Client: Which surface of the target does this antibody Fv cover?

Consultant: It covers a largely helical patch of an Lrp/AsnC family transcriptional regulator from Pseudomonadota, where nonpolar side chains lie among glutamates, with loops alongside. The structures and binding effects I describe may be plausible, but all are computed, not measured.

Client: The target sequence is: MELDRTDHRILKVLQLDGRISNRDLAERVALSPSACLKRVKRLEQTGVICRYLAELDLGRVRNSVTVFAEVTLKRHQVADFVAFEAELAAIPEVIEACQISGRFDFLVTFVCRDIDHYRELSDGLLDSGSGVSTIASNIRMKVSKAFAGYPLA

The starting antibody is: VH: QVHLVQSGAEVKEPGSSVTVSCKASGGDLRASIISWVRQAPGQGLEWMGGIYMLSGYATSAQRFQGRVTFTADESTTTVYMDLSSLRSDDTAVYYCARFEKYWSYKRRRLSRAGLASWGQGTLVTVSS VL: EIVMTQSPATLSLSSGERATLSCRASRSVGTNLAWYQQKPGQAPRLLIYDASTLATGFSARFAGSGSGTEFTLTISSLQSEDSAIYYCQQFLEPFSLTFGQGTKVEIK

Here is the predicted structure of the unmutated complex.
Amino acid sequence: MELDRTDHRILKVLQLDGRISNRDLAERVALSPSACLKRVKRLEQTGVICRYLAELDLGRVRNSVTVFAEVTLKRHQVADFVAFEAELAAIPEVIEACQISGRFDFLVTFVCRDIDHYRELSDGLLDSGSGVSTIASNIRMKVSKAFAGYPLA
Amino acid sequence: QVHLVQSGAEVKEPGSSVTVSCKASGGDLRASIISWVRQAPGQGLEWMGGIYMLSGYATSAQRFQGRVTFTADESTTTVYMDLSSLRSDDTAVYYCARFEKYWSYKRRRLSRAGLASWGQGTLVTVSS
Amino acid sequence: EIVMTQSPATLSLSSGERATLSCRASRSVGTNLAWYQQKPGQAPRLLIYDASTLATGFSARFAGSGSGTEFTLTISSLQSEDSAIYYCQQFLEPFSLTFGQGTKVEIK
């Protein structure tokens, strides 16, 4: 579906304030409340807005460590990549993963209670028959810039 | 607990095609790998292939390549098996089954529990 | 393709006897081996996974053992409800599964 300038303005607001009232959103984007609601519902229905989430400060909730793992597989057929993706989906501590181009195959983000917990999971992947060749671990030391929304027009 | 419900029995003529559906419910269904297994009367279990529901990636056993297609509709959590060019020896009960995986902290690894959930089976009869 | 071979084809025993079913893989599958029980007119039921882990809902009379290429299913005291066909199945890779041909267990 094609998005117009008004759709982009709606998305720009919603990505930073998902709990904004429709009335306030409509005012900010210069629409009637009914026109704004119709657009938001269409954006939800078409999947442009896929879900609403609360962003957590996990450090206030529990102790945790974040690790960016660079994973290389033993074999590089489509089936090998799909099988690895399916196995990652079964690990709750993996909060994000993507295939990448370059020197390794996947960048996998772990959130674990501590380094020992991460080591157990990463060692388990190397021993599991998942087809993993190597894992290079990069512990996140500091968040220098937090996600602040996509740059939309 | 995952539940798999298959479409009803079918009677087909040789040379035609059949589609068997398998609807999954319960549990986390997006990362499901669904296998298809058939069993001819009085015979053993024969793996036909499988599909990863989230991506739609599918593969089939070599003996069925060119005749079988697996598809998935993620929005309805349903997978489909399409078997073409039916012959009398395709008469069988066709099962869908979910491949189960979980992280085992006891074994400190990903545990693969095999085909833990099975559909009720769909009898496909190919008559002359 | 990994070929799974079961023996014997049929096992006829008296109630209370110990049943031993064998399964051989054409190459190592580690512990990625499952056993299924199938009774007439029913879908198979997962009985054993990871070669030796008993699935929920089955008696401890069932035990699986082995690794690599050689696997065994044992029923320590055969009962009438254990009369069924038992299949082994390797799941080393989720998109390349194979079953053994089955062992029929029956009571004399």

How do the two meet?

Consultant: I use HC and LC for the antibody's heavy and light chains, numbering each sequentially. HC CDR1, HC CDR2 and LC CDR3 lie along the helix bearing target V82 and A86, while HC CDR3 reaches across to target L121 and S128.

Client: The first design combines HC Y52D, HC Y57I and LC E93V. How does it fare?

Consultant: It is predicted to bind worse than the start. In CDR2, HC Y52 rests against target V82 and A86, and HC Y57 covers target V78, A79 and V82. LC E93 only grazes target R75. The variant cannot be placed reliably. Losing aromatic cover over a nonpolar patch may hurt, but no substitution can be singled out.

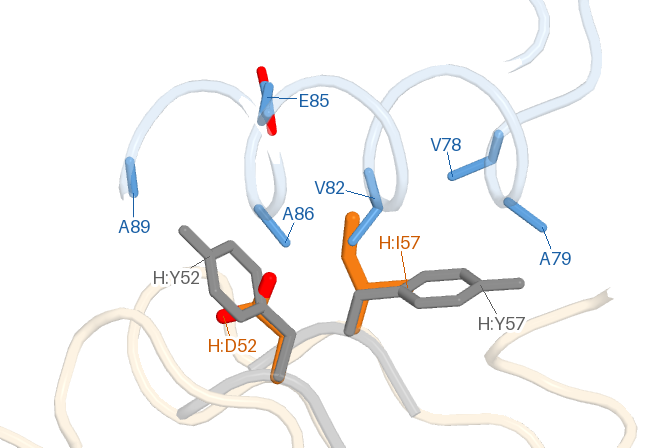
HC Y57I and Y52D are laid onto the earlier pose near target V78, A79, V82 and A86, with old side chains gray, new ones orange and target residues blue. Only one of the repeated predictions is pictured each time, with dashes for its possible hydrogen bonds; the description keeps to bonds found in a majority of the models.

Client: What about LC F91N, in CDR3?

Consultant: The modelled interaction gets weaker. The phenylalanine has no consistent target contact and the variant's pose is uncertain, so contacts do not explain this. The ring may support the antibody's own loops in a way that a small polar amide cannot.

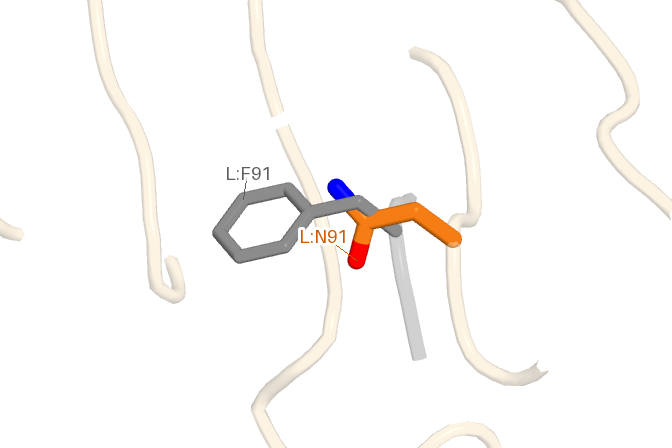
LC F91N is shown, with no target residue near enough to draw.

Client: And HC A31N, in CDR1?

Consultant: That is a predicted loss, so the start remains the current lead. The alanine just brushes target A89. Asparagine is larger and more polar, but without a dependable pose the cause is unclear.

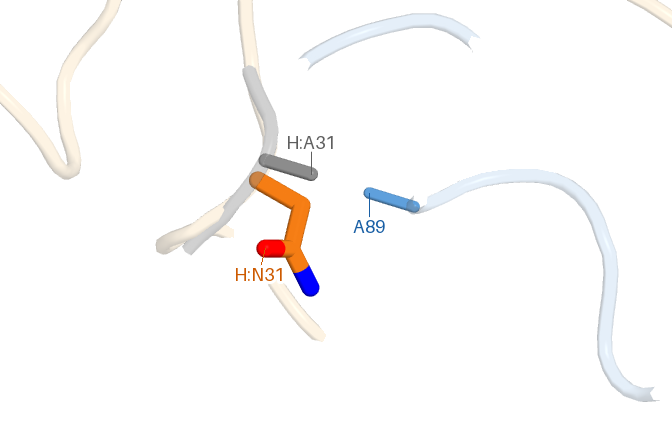
HC A31N is overlaid on the earlier pose beside target A89.

Client: What does HC K101V do in CDR3?

Consultant: It brings a large predicted gain and becomes the current lead. Lysine lies against target A86 and E87 without forming a salt bridge. Valine keeps the E87 contact, while HC W103 gains target L125 and HC L110 gains target I91 and L125. I infer that replacing a long, charged side chain with a compact one lets the loop settle against these hydrophobic residues.

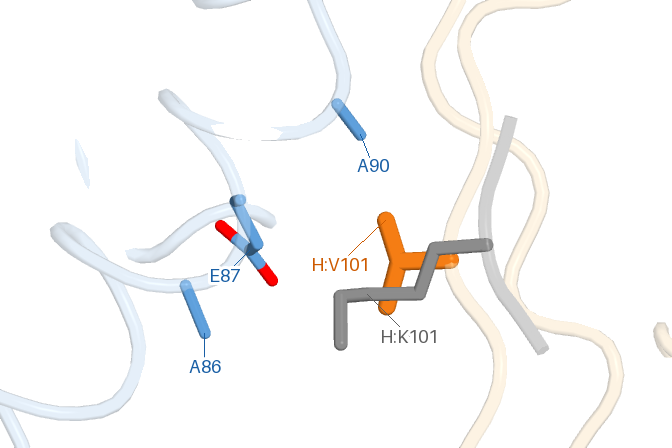
HC K101V appears with target A86, E87 and A90.

Client: Building on that, what happens with HC L110S?

Consultant: Binding is predicted to be far worse. This CDR3 leucine nestles against target E87, I91, L125 and S128, with a backbone hydrogen bond to S128. Serine touches and hydrogen-bonds to E87 but gives up the rest. HC W103 also loses target L125, and HC R112 loses its bond to the target S128 backbone. One polar contact apparently cannot replace the hydrophobic bulk.

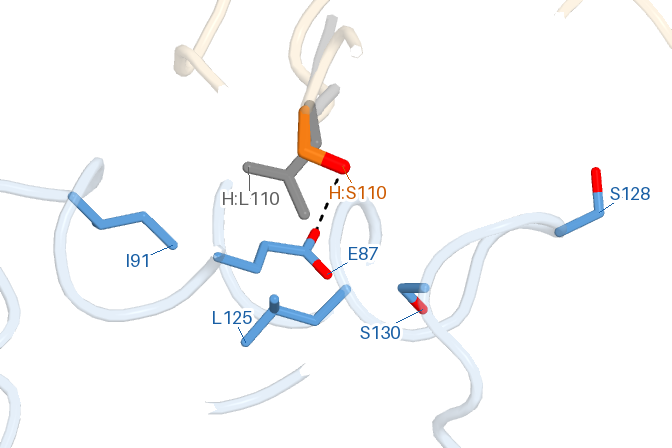
HC L110S is seen among target E87, I91, L125 and S128.

Client: How about LC S96Q?

Consultant: Predicted binding is about the same, and the substitution is not kept. Neither side chain at this CDR3 position engages the target steadily, which fits a neutral result.

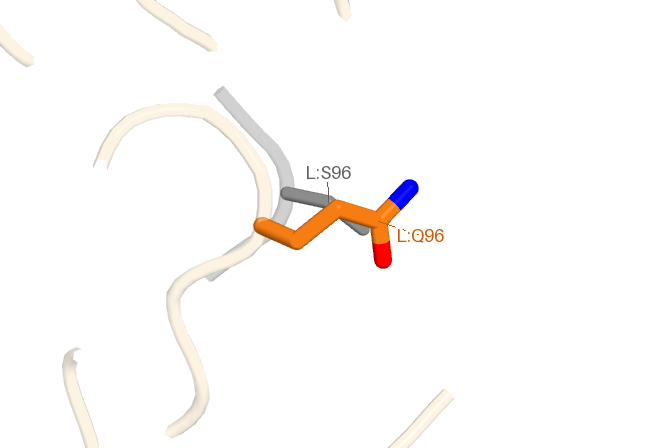
LC S96Q is pictured without target residues, as none lies close enough.

Client: What comes of combining HC Y57T, R109K and L110W?

Consultant: The combination is computed to be strongly unfavorable. It alters the tyrosine over target V78, A79 and V82, the arginine against target S128, and the leucine reaching target I91 and L125. No trustworthy pose emerges. Threonine may cover too little and tryptophan may be too bulky, but their effects cannot be separated.

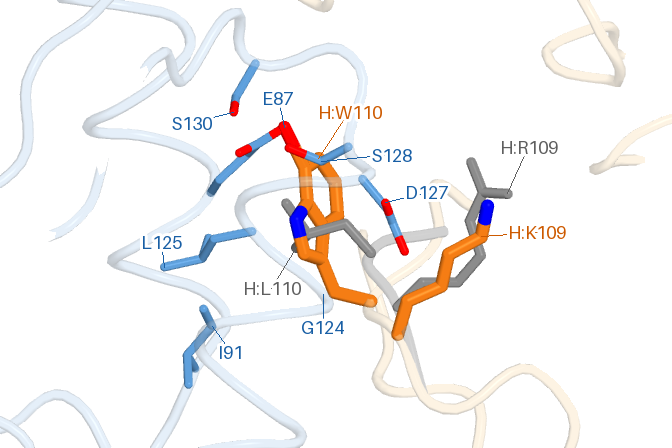
HC L110W and R109K are drawn near target E87, I91, L125 and S128.

Client: And HC L110R alone?

Consultant: It is predicted to impair binding. Arginine forms a salt bridge with target E87 and touches target S130, but abandons leucine's contacts with I91, L125 and S128. HC W103, Y105 and R112 lose contacts too. Even a complementary charge seems a poor trade for nonpolar packing here.

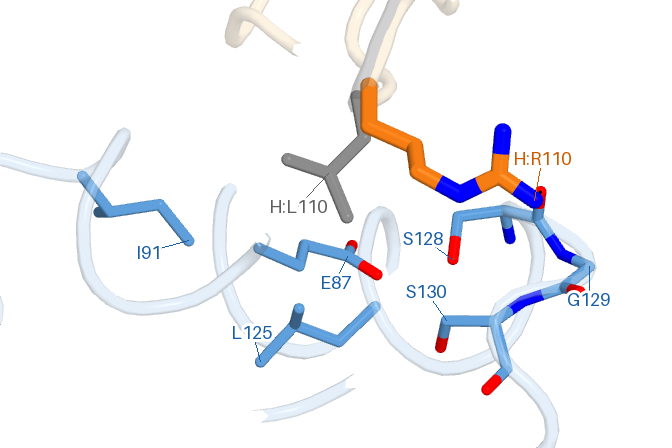
HC L110R is shown with target E87, I91, L125, S128 and S130.

Client: What about HC L110I?

Consultant: The modelled interaction gets stronger, making this the current lead. Isoleucine retains target E87 and I91 but drops L125 and S128. HC W103 also loses target L125, and HC Y105 stops leaning on target E93, so the contacts do not explain the gain. Perhaps a side chain branched nearer the backbone steadies the loop while staying hydrophobic.

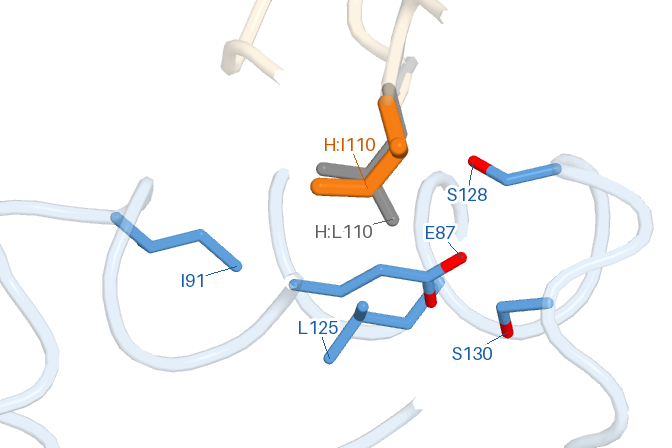
HC L110I sits near target E87, I91, L125 and S128.

Client: How do HC Y52S, R109F and R112K perform together?

Consultant: They give a predicted loss. Serine keeps target V82 but loses tyrosine's reach to E85 and A86. Phenylalanine still touches target S128, without arginine's hydrogen bond to its backbone. HC R112 forms a salt bridge with target E87 and bonds to the target backbone at S128 and G129, whereas lysine only skims E87 and G129. HC I33 picks up target V82. Charge alone may not replace arginine's spread of hydrogen-bond donors, though this design does not isolate that.

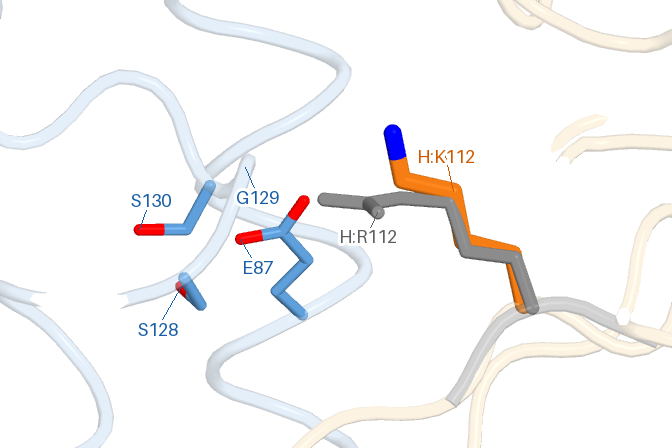
HC R112K appears beside target E87, S128, G129 and S130.

Client: What of HC V101K with LC E93S and S96Q?

Consultant: This design is predicted to bind worse. Lysine again meets target A86 as well as E87, and HC R112 loses its bond to the target S128 backbone. LC E93S removes a negative charge near target D80, LC Q96 makes no steady contact, and LC F95 gains target A83. The restored lysine is the likeliest cause, given the earlier result for HC K101V alone.

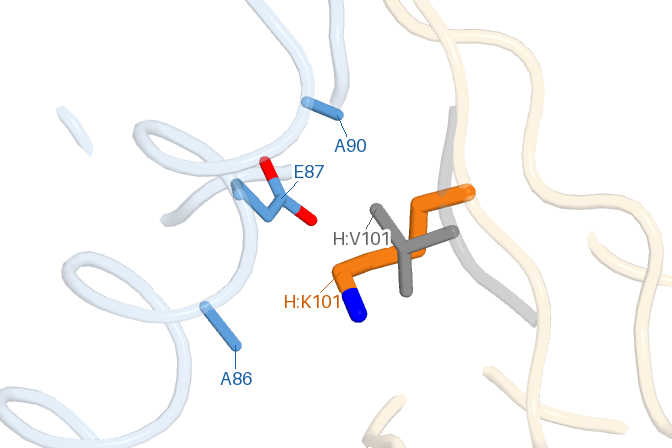
HC V101K is pictured with target A86, E87 and A90.

Client: What happens with HC R112L?

Consultant: The modelled interaction gets much weaker, and the pose becomes uncertain. Leucine's side chain can supply neither the salt bridge to target E87 nor the hydrogen bonds to the target backbone at S128 and G129. This single substitution suggests that the polar network anchors CDR3.

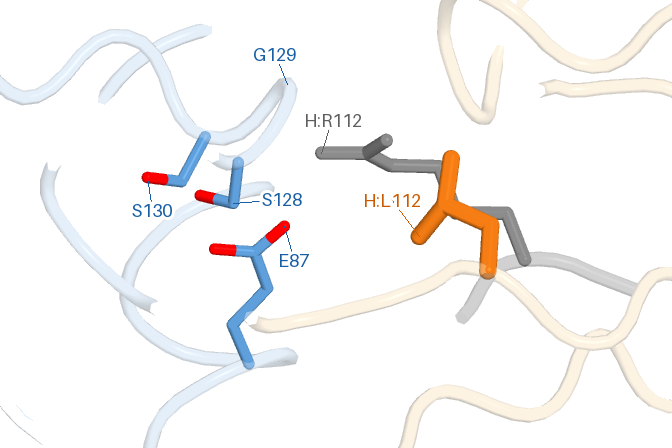
HC R112L is drawn with target E87, S128, G129 and S130.

Client: And HC Y57N, R109K and R112G together?

Consultant: They produce a large predicted loss, with no reliable placement. Gone are the ring over target V78, A79 and V82, the HC R109 side chain bonding to target S128, and the HC R112 network around target E87. Glycine may also loosen the loop. Losing HC R112 could be enough, but the others may contribute.

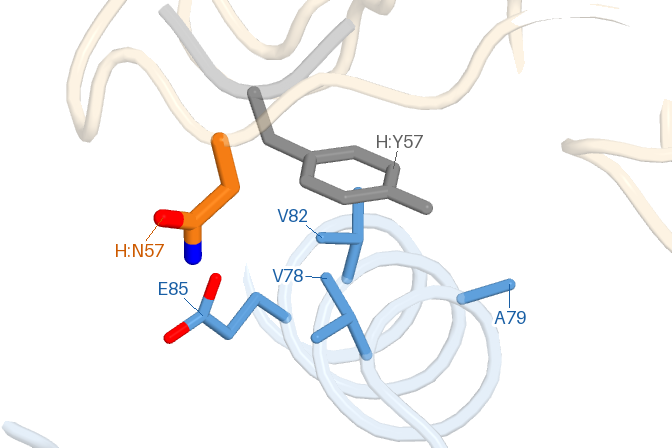
HC Y57N is shown near target V78, A79, V82 and E85.

Client: How does a design with HC W103V, R108N and I110Q compare?

Consultant: It is predicted to bind far worse. In the current lead, HC W103 lies against target I91, L121 and G124, HC R108 against target E120, and HC I110 against target E87 and I91. The new contacts cannot be assigned with confidence. Shrinking the tryptophan and making the isoleucine polar probably strips CDR3 of hydrophobic packing, though each share is unknown.

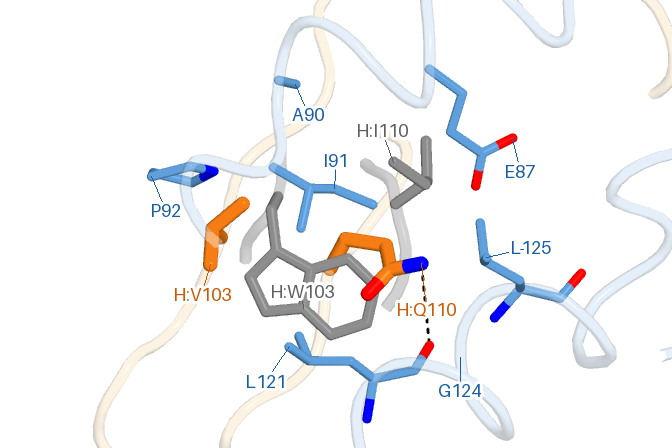
HC I110Q and W103V appear among target E87, I91, L121, G124 and L125.

Client: What about HC A31N with LC G30K and E93S?

Consultant: Together they are predicted to improve binding, and all three enter the current lead. HC N31 rests against target A89, which alanine only grazes. LC S93 removes the likely repulsion from target D80, while LC K30, in CDR1, has no steady contact. HC Y52 gains a hydrogen bond to target E85 but loses A86, HC Y105 regains packing with target E93, and HC R30 comes near the like-charged target R51.

Charge relief may help, but no substitution earns the credit alone. Both HC A31N and LC E93S also occur in predicted losses, so context seems to matter.

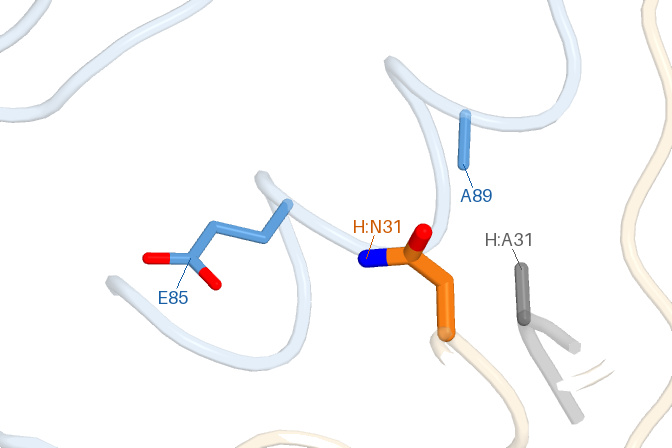
HC A31N is seen beside target E85 and A89.

Client: What does HC A113L do?

Consultant: It is computed to be roughly neutral and is not carried forward. Neither residue at this CDR3 position holds a target contact, so the added bulk seems to go unused, although HC I33 gains target V82.

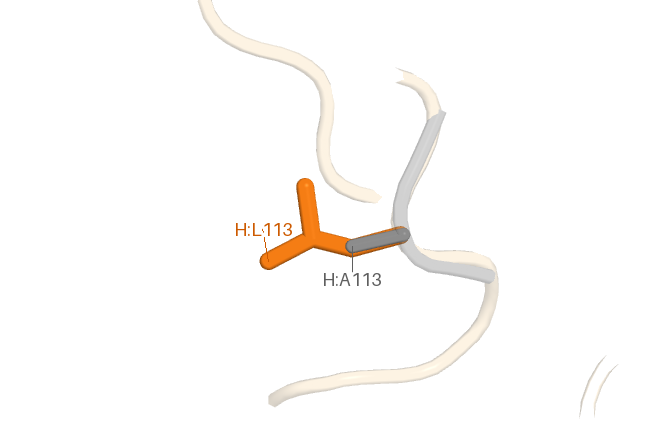
HC A113L is shown, with no target residue in drawing range.

Client: And HC S55N, in CDR2?

Consultant: The modelled interaction is essentially unchanged, so the current lead stays. Serine and asparagine both just skim target V82, and neither polar side chain offers much to a valine.

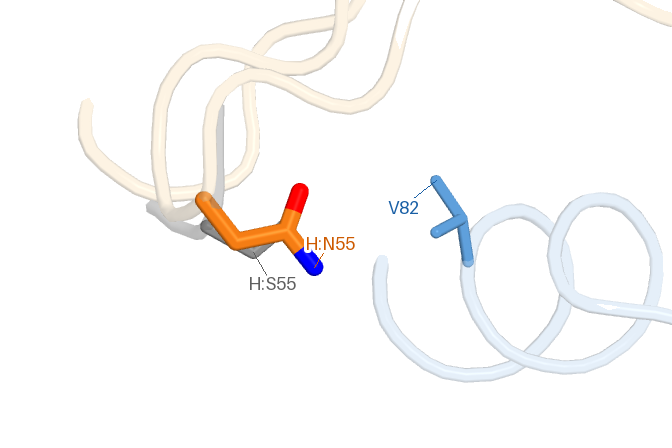
HC S55N appears next to target V82.

Client: Which design comes out best overall?

Consultant: The one carrying HC A31N, K101V and L110I with LC G30K and E93S. It is predicted to bind far better than the start, with a confidently modelled interface. Its sequence is: VH: QVHLVQSGAEVKEPGSSVTVSCKASGGDLRNSIISWVRQAPGQGLEWMGGIYMLSGYATSAQRFQGRVTFTADESTTTVYMDLSSLRSDDTAVYYCARFEVYWSYKRRRISRAGLASWGQGTLVTVSS VL: EIVMTQSPATLSLSSGERATLSCRASRSVKTNLAWYQQKPGQAPRLLIYDASTLATGFSARFAGSGSGTEFTLTISSLQSEDSAIYYCQQFLSPFSLTFGQGTKVEIK

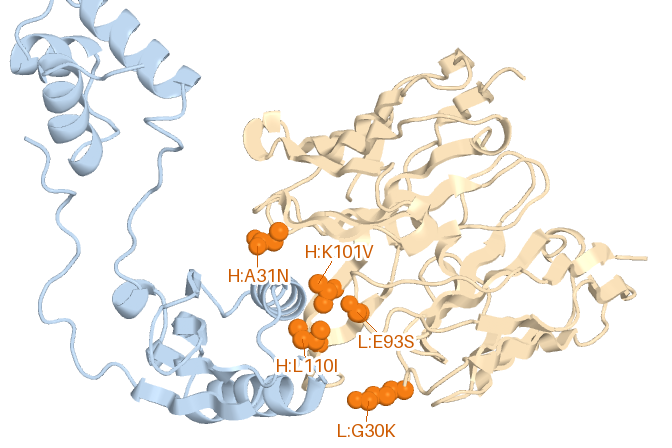
The whole final complex shows the target in pale blue and the binder in pale orange, with side chains that differ from the start as orange spheres.

Client: So what does this target want from a binder?

Consultant: The predictions favor hydrophobic packing from HC CDR3 beside a polar anchor. The clearest preferences are compact valine at HC 101 against target E87, isoleucine at HC 110 against target E87 and I91, and arginine at HC 112 linking target E87 to the backbone of S128 and G129.

They also appear to favor aromatic cover, with HC W103 over target I91 and L121 and HC Y52 and Y57 around target V82, plus an uncharged LC 93 near target D80. That evidence comes only from combined substitutions. HC I33, HC Y105, LC P94 and LC F95 add contacts, but no alternatives are tested.

The predictions argue against lysine at HC 101, a small polar or charged residue at HC 110, and giving up arginine at HC 112. They also favor keeping LC F91 over asparagine, even though it makes no steady contact with the target.